How does a binder grip a surface where hydrophobic side chains lie among acidic and polar ones, and where glycine and alanine leave little to hold? That is the problem posed by this largely helical site on a DUF3293 domain-containing protein from Pseudomonadota.

The target sequence is: MTTSASSSISPALLQAYRETDYIVHAGPDFVLHVDAPSAALAAYFQQRGIESGCLITAWNPYSQPLSDADNQARQAGLEQALQQAGWKWVRAVGKHPENAWPSEVGCFVENMNEKTAGEWGRLYEQNAVVWCEEHAIPRLQLLR

The starting minibinder, 70 residues long, is: SSSSSSSSESEEEEARRLRILRRLVRMFIRIAAASARGDEEGAAEEARLRQELQRFMAENPEARDILQPR

Predicted structure:
């Protein structure tokens, strides 16, 4: 029996994050990829006057599958918390191009700094968030 | 002797902030789950949880600041 204490995030899961299309529903939509500079995101930053952003999901804590109903409740809870706190955010979806993973709904949260993004990702029991700094390059921020 | 050690108070304040934030996050998830049931029992539970949230916010006035963007 292998112990889970020796590994928090598998190489396969890390590769899945790097392959994922992160669709931001900012009307118009644009797609982000980890470590890939995004002209669309840079333009969005300038048009909105924002300096950063973070992709956060509440689905499937620690990558453990939950039912659709449980995941929907977790996402609605995240959205309500962001709304109550006065964060500006739009819906986002992580979608693997080979359909090897189900889509995961989340939020793109405007102007959330890296430390705060880490806190929120950990509060929602996530392995990682995607944090986008002023250079409009999405970066994988590991929380485990 | 070290009489200048006041960082313990800052650590306790940060720990309290995180406890409040964790409670709020869990309450929002529970409220959303109750709402999603779509039946009378779910509606009653949602109303109860929203009243609990209001009481928690009143008893912890810093909770509004803790949630806000920094």
């Amino acid at each position: 029996m292998t112990t889970s204490a020796s590994s928090s995030i598998s190489p396969a899961l890390l590769q899945a994050y790097r392959e994922t299309d992160y669709i931001v529903h900012a009307g118009p939509d644009f797609v982000l990829h980890v470590d890939a500079p995004s002209a669309a995101l840079a333009a969005y930053f300038q048009q909105r006057g924002i300096e950063s952003g973070c992709l956060i999901t509440a689905w499937n804590p620690y990558s453990q599958p939950l039912s659709d109903a449980d995941n929907q409740a977790r996402q609605a809870g995240l959205e309500q918390a962001l709304q109550q706190a006065g964060w500006k955010w739009v819906r986002a979806v992580g979608k693997h191009p080979e359909n090897a993973w189900p889509s995961e709904v989340g939020c793109f949260v405007e102007n959330m700094n890296e430390k705060t993004a880490g806190e929120w990702g950990r509060l929602y029991e996530q392995n990682a968030v995607v944090w986008c700094e002023e250079h409009a390059i999405p970066r994988l921020q590991l929380l485990r | 002797s070290s009489s200048s050690s006041s960082s313990s108070e800052s650590e306790e304040e940060e720990a309290r902030r995180l406890r409040i934030l964790r409670r709020l996050v869990r309450m929002f998830i529970r409220i959303a789950a109750a709402s999603a049931r779509g039946d009378e029992e779910g509606a009653a539970e949602e109303a109860r949880l929203r009243q609990e949230l209001q009481r928690f916010m009143a008893e912890n006035p810093e909770a509004r600041d803790i949630l806000q963007p920094r």

All structures and outcomes here are computed predictions, with nothing measured at the bench.

The binder lays its first helix across the site, from R17 beside target E119 to A32 against target A73 and A76. Its tail rests on target residues 85 to 87. Each design is compared with the template, meaning the best design so far, and edits carry forward only when a design becomes the new template.

What comes of S35->Q, at a first-helix serine with no lasting target contact? Predicted affinity rises, and this design becomes the template. Q35 hydrogen-bonds to target Q80, probably because its amide reaches farther than serine's hydroxyl. Binder R26 also gains a hydrogen bond to the backbone of target L123.

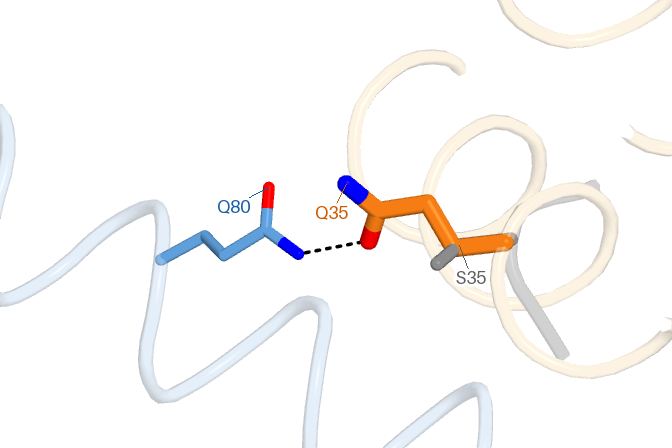
S35->Q is shown beside target Q80, with the old side chain gray, the new one orange and target residues blue. These views use one predicted model apiece and draw its polar contacts as dashes; only those that persist from model to model count as bonds in the text.

Binder L21 rests against target L123, so how does L21->F fare? The edit is expected to hurt. The ring touches both W120 and L123 on the target, but binder R26 loses its hydrogen bond, suggesting that the added bulk shifts the helix.

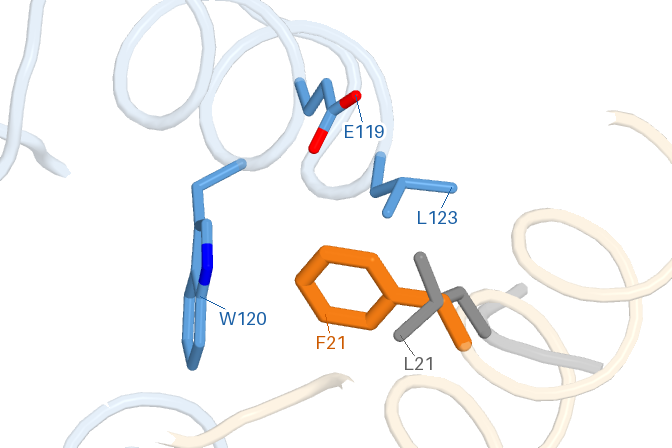
L21->F appears with target E119, W120 and L123.

What if A32->R, at the alanine against target A73 and A76, accompanies P69->V, at the tail proline on target W87? The modelled interface deteriorates sharply. No reliable binding arrangement emerges. Arginine may crowd the target helix, though either edit could be responsible.

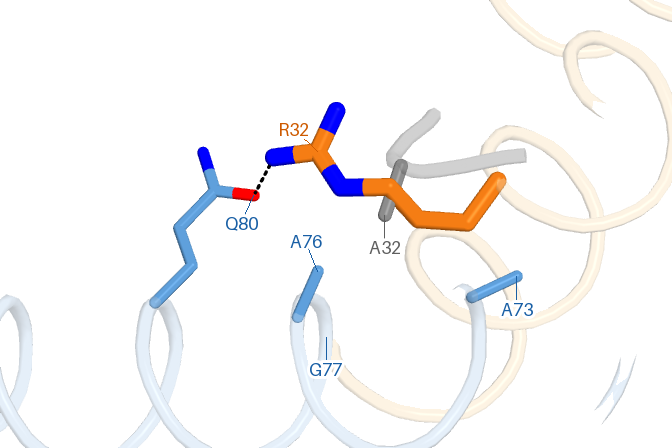
A32->R is drawn with target A73, A76, G77 and Q80.

And A33->W, where the binder's alanine only grazes target A73? Predicted affinity falls. The tryptophan cannot be placed with confidence, perhaps because the rim of the interface lacks room for its ring system.

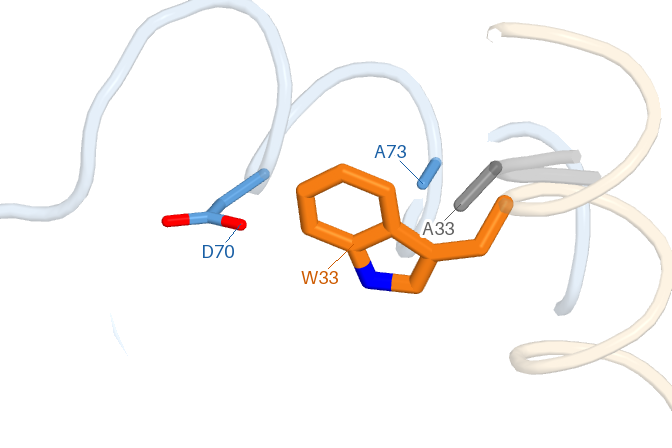
A33->W is seen with target D70 and A73.

Binder I31 and the second helix's R50 each brush target Q80, so what do I31->T and R50->K do together? Predicted affinity holds about level, and the template stays. T31 still brushes Q80, while K50 has no stable partner. Binder P69 gains contact with target G86 and binder R26 loses its hydrogen bond, changes that may offset each other.

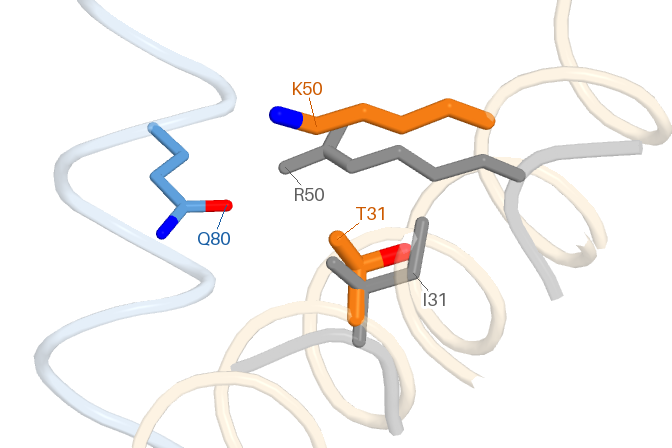
I31->T and R50->K appear with target Q80.

What happens with F28->L, which replaces a ring lying across target G77, Q80, A81 and Q84? Predicted affinity falls steeply. The binder's placement becomes uncertain. Glycine and alanine offer a shallow surface, which leucine's forked end probably covers less well than a flat ring.

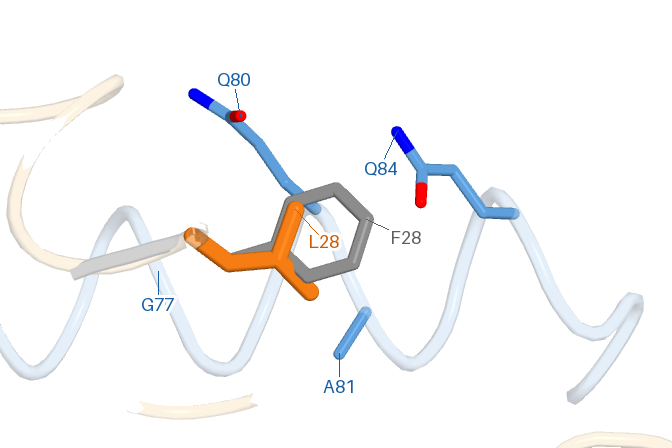
F28->L is shown with target G77, Q80, A81 and Q84.

How about F28->V, on that same patch, together with A32->L, facing target A73 and A76? The pair is expected to hurt badly. There is no dependable structure to inspect, but valine may leave a gap while leucine crowds its neighbours.

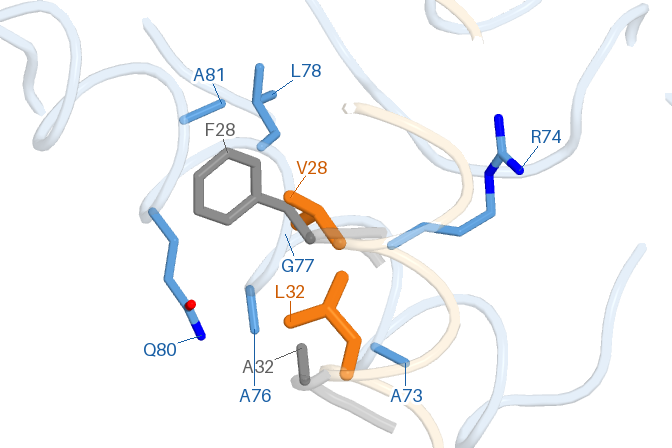
F28->V and A32->L are laid onto the earlier design's pose, with target residues including A73, A76, G77 and Q80.

What does A32->L do alone to the contact with target A73 and A76? The modelled interface deteriorates severely. Again the binder finds no convincing position, so this edit could by itself account for the previous result. The helices probably approach too closely here for a large side chain.

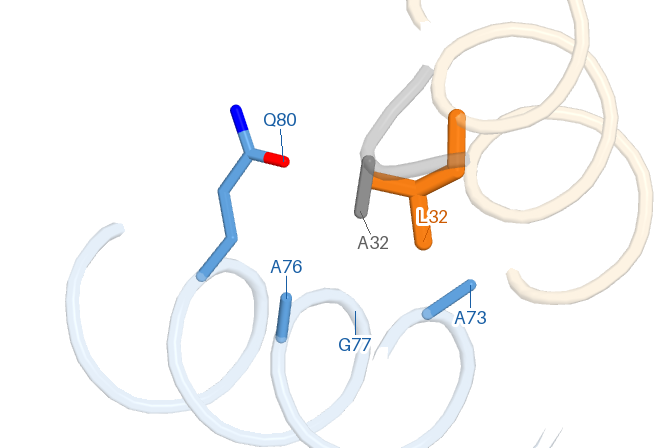
A32->L appears with target A73, A76, G77 and Q80.

Does L21->I matter, given that it swaps the leucine on target L123 for an isomer? Predicted affinity drops. The new contacts are uncertain, but isoleucine branches next to the backbone, which may restrict how it meets the target.

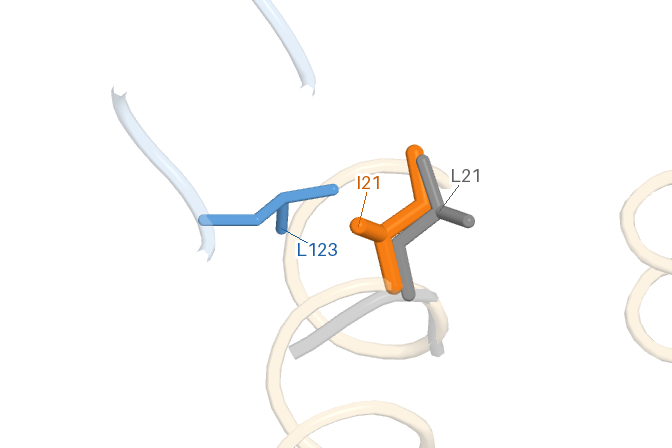
L21->I is laid onto the earlier design's pose beside target L123.

Where does L21->M take that same contact with target L123? Predicted affinity rises greatly, making this design the template. M21 still lies against L123, while in the tail P69 gains target G86 and L67 leaves target A85. These contacts hardly explain so large a gain, but a flexible, unbranched chain may fit more snugly than leucine, isoleucine or phenylalanine.

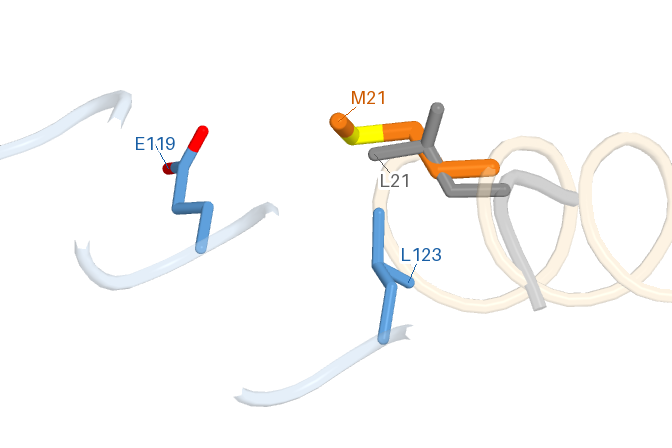
L21->M is drawn with target E119 and L123.

Binder R22 skims target L123, while binder R26 hydrogen-bonds to that residue's backbone and forms a salt bridge with target E125. What follows from R22->F with R26->P? The modelled interface deteriorates greatly. F22 meets target E125 and P26 has no steady partner. Despite some new contacts elsewhere, binder I29 leaves target Y124, and binder L67 leaves target W87 and W120. Proline, lacking a backbone NH, probably distorts the helix, though the edits are not separated.

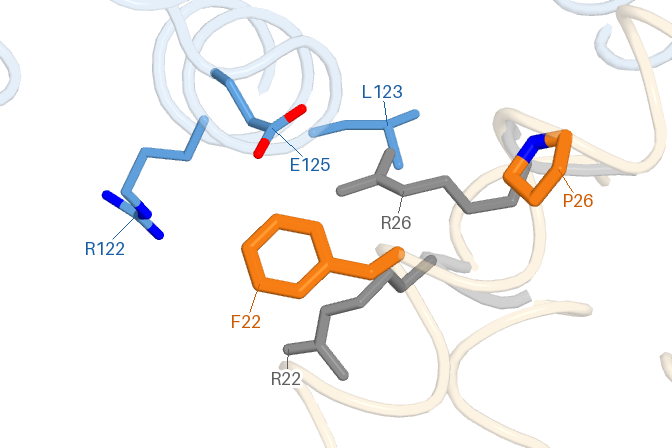
R22->F and R26->P appear with target R122, L123 and E125.

What of S2->P, in the binder's opening loop, where serine has no regular target contact? The modelled interface is essentially unchanged, and the edit is left behind. Proline finds no partner either, presumably being too far from the site.

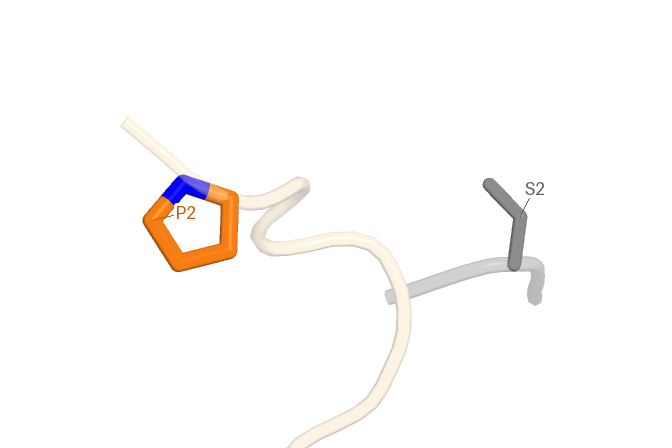
S2->P is shown with the old binder laid onto the new pose and no target residue near enough to draw.

Binder Q35 hydrogen-bonds to target Q80, so how does Q35->D turn out? This edit is expected to hurt. D35 makes no lasting contact, and binder R26 loses its links to target L123 and E125. Like serine, aspartate is probably too short to reach Q80.

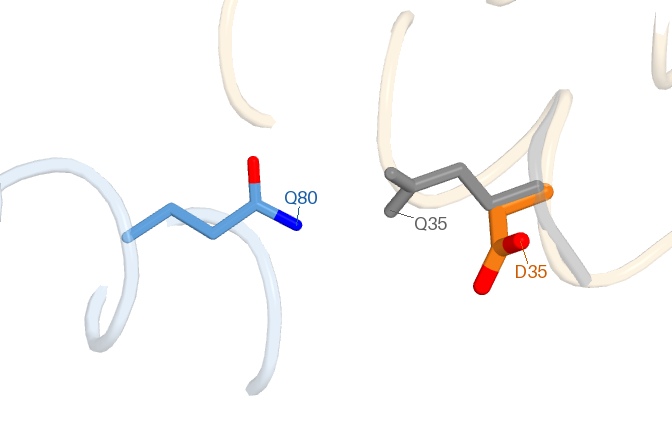
Q35->D is seen beside target Q80.

What does R17->E bring, where the binder's arginine forms a salt bridge with target E119? Predicted affinity falls a long way. The bridge disappears, as does binder R26's hydrogen bond. Repulsion is a likely contributor, since binder E14 already puts a negative charge near target E119.

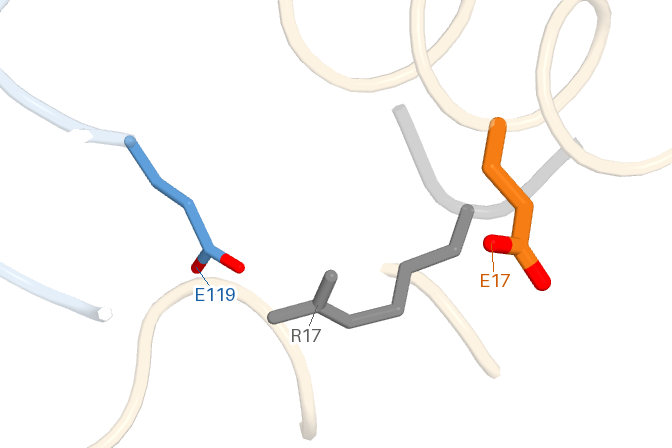
R17->E is drawn with target E119.

How does F28->M compare with the ring spanning target G77, Q80, A81 and Q84? Predicted affinity scarcely moves, so the template keeps F28. Methionine touches only Q80 and A81, yet its pliable chain may follow the shallow surface in a way that leucine cannot.

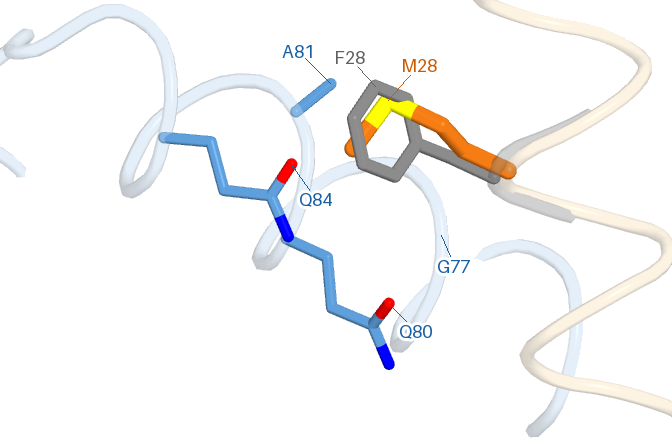
F28->M appears with target G77, Q80, A81 and Q84.

What results from F28->Y, over those same target residues, paired with D65->T, at a third-helix position with no steady partner? The modelled interface improves, and both edits enter the template. Y28 keeps the ring's contacts, while T65 stays unengaged. Tyrosine's hydroxyl may suit the nearby glutamines, but no new hydrogen bond appears, and neither edit can take sole credit.

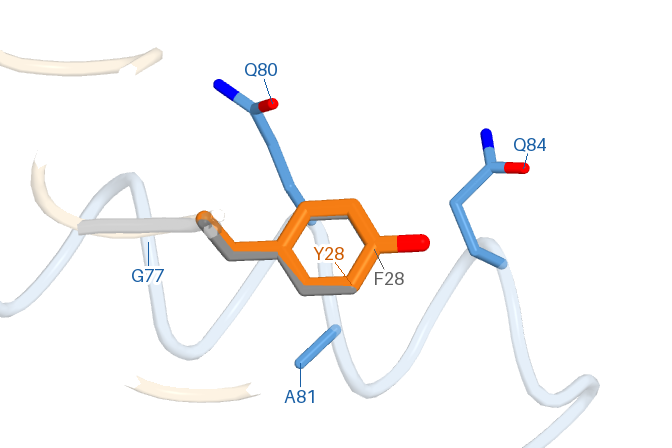
F28->Y is shown with target G77, Q80, A81 and Q84.

Binder R26 pairs with target E125, whereas Q54 in the binder's second helix has no stable contact. What do R26->K and Q54->E change? Predicted affinity stays much the same, and neither edit is kept. Neither new residue holds on to the target, which suggests that this salt bridge is dispensable.

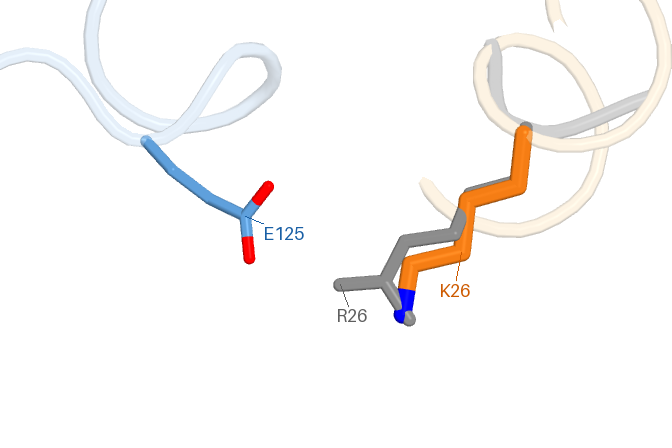
R26->K is seen with target E125.

The best design carries L21->M, F28->Y, S35->Q and D65->T. Its interface is confidently modelled, and its predicted affinity is far above that of the start.

Its sequence is: SSSSSSSSESEEEEARRLRIMRRLVRMYIRIAAAQARGDEEGAAEEARLRQELQRFMAENPEARTILQPR

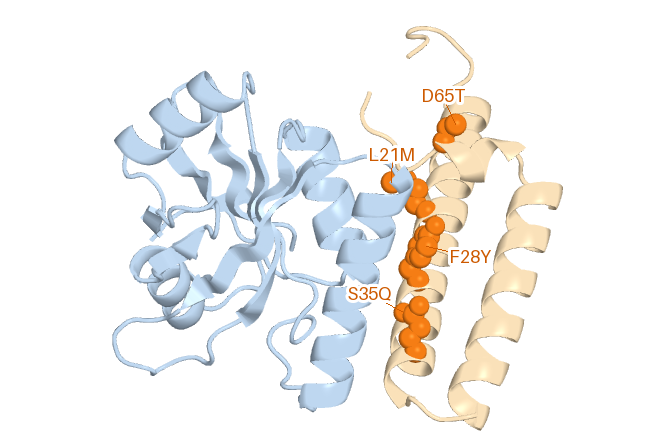
The whole final complex shows the target in pale blue and the binder in pale orange, with side chains that differ from the start as orange spheres.

Against this target, the predictions favor an unbroken helix whose side chains match the surface in shape. They prefer flexible methionine at binder position 21 against target L123, an aromatic ring at 28 over target G77 and A81 (with methionine tolerated), and small alanine at 32 against target A73 and A76. Polar support comes from binder R17 opposite target E119 and binder Q35 reaching target Q80. Binder V25 and I29 cover target Y124, and the tail lies along target W87, though no design tests these contacts in isolation.

The predictions argue against bulky residues at binder positions 32 and 33, leucine at 28, isoleucine or phenylalanine at 21, acidic replacements at 17 or 35, and probably proline in the middle of the binding helix.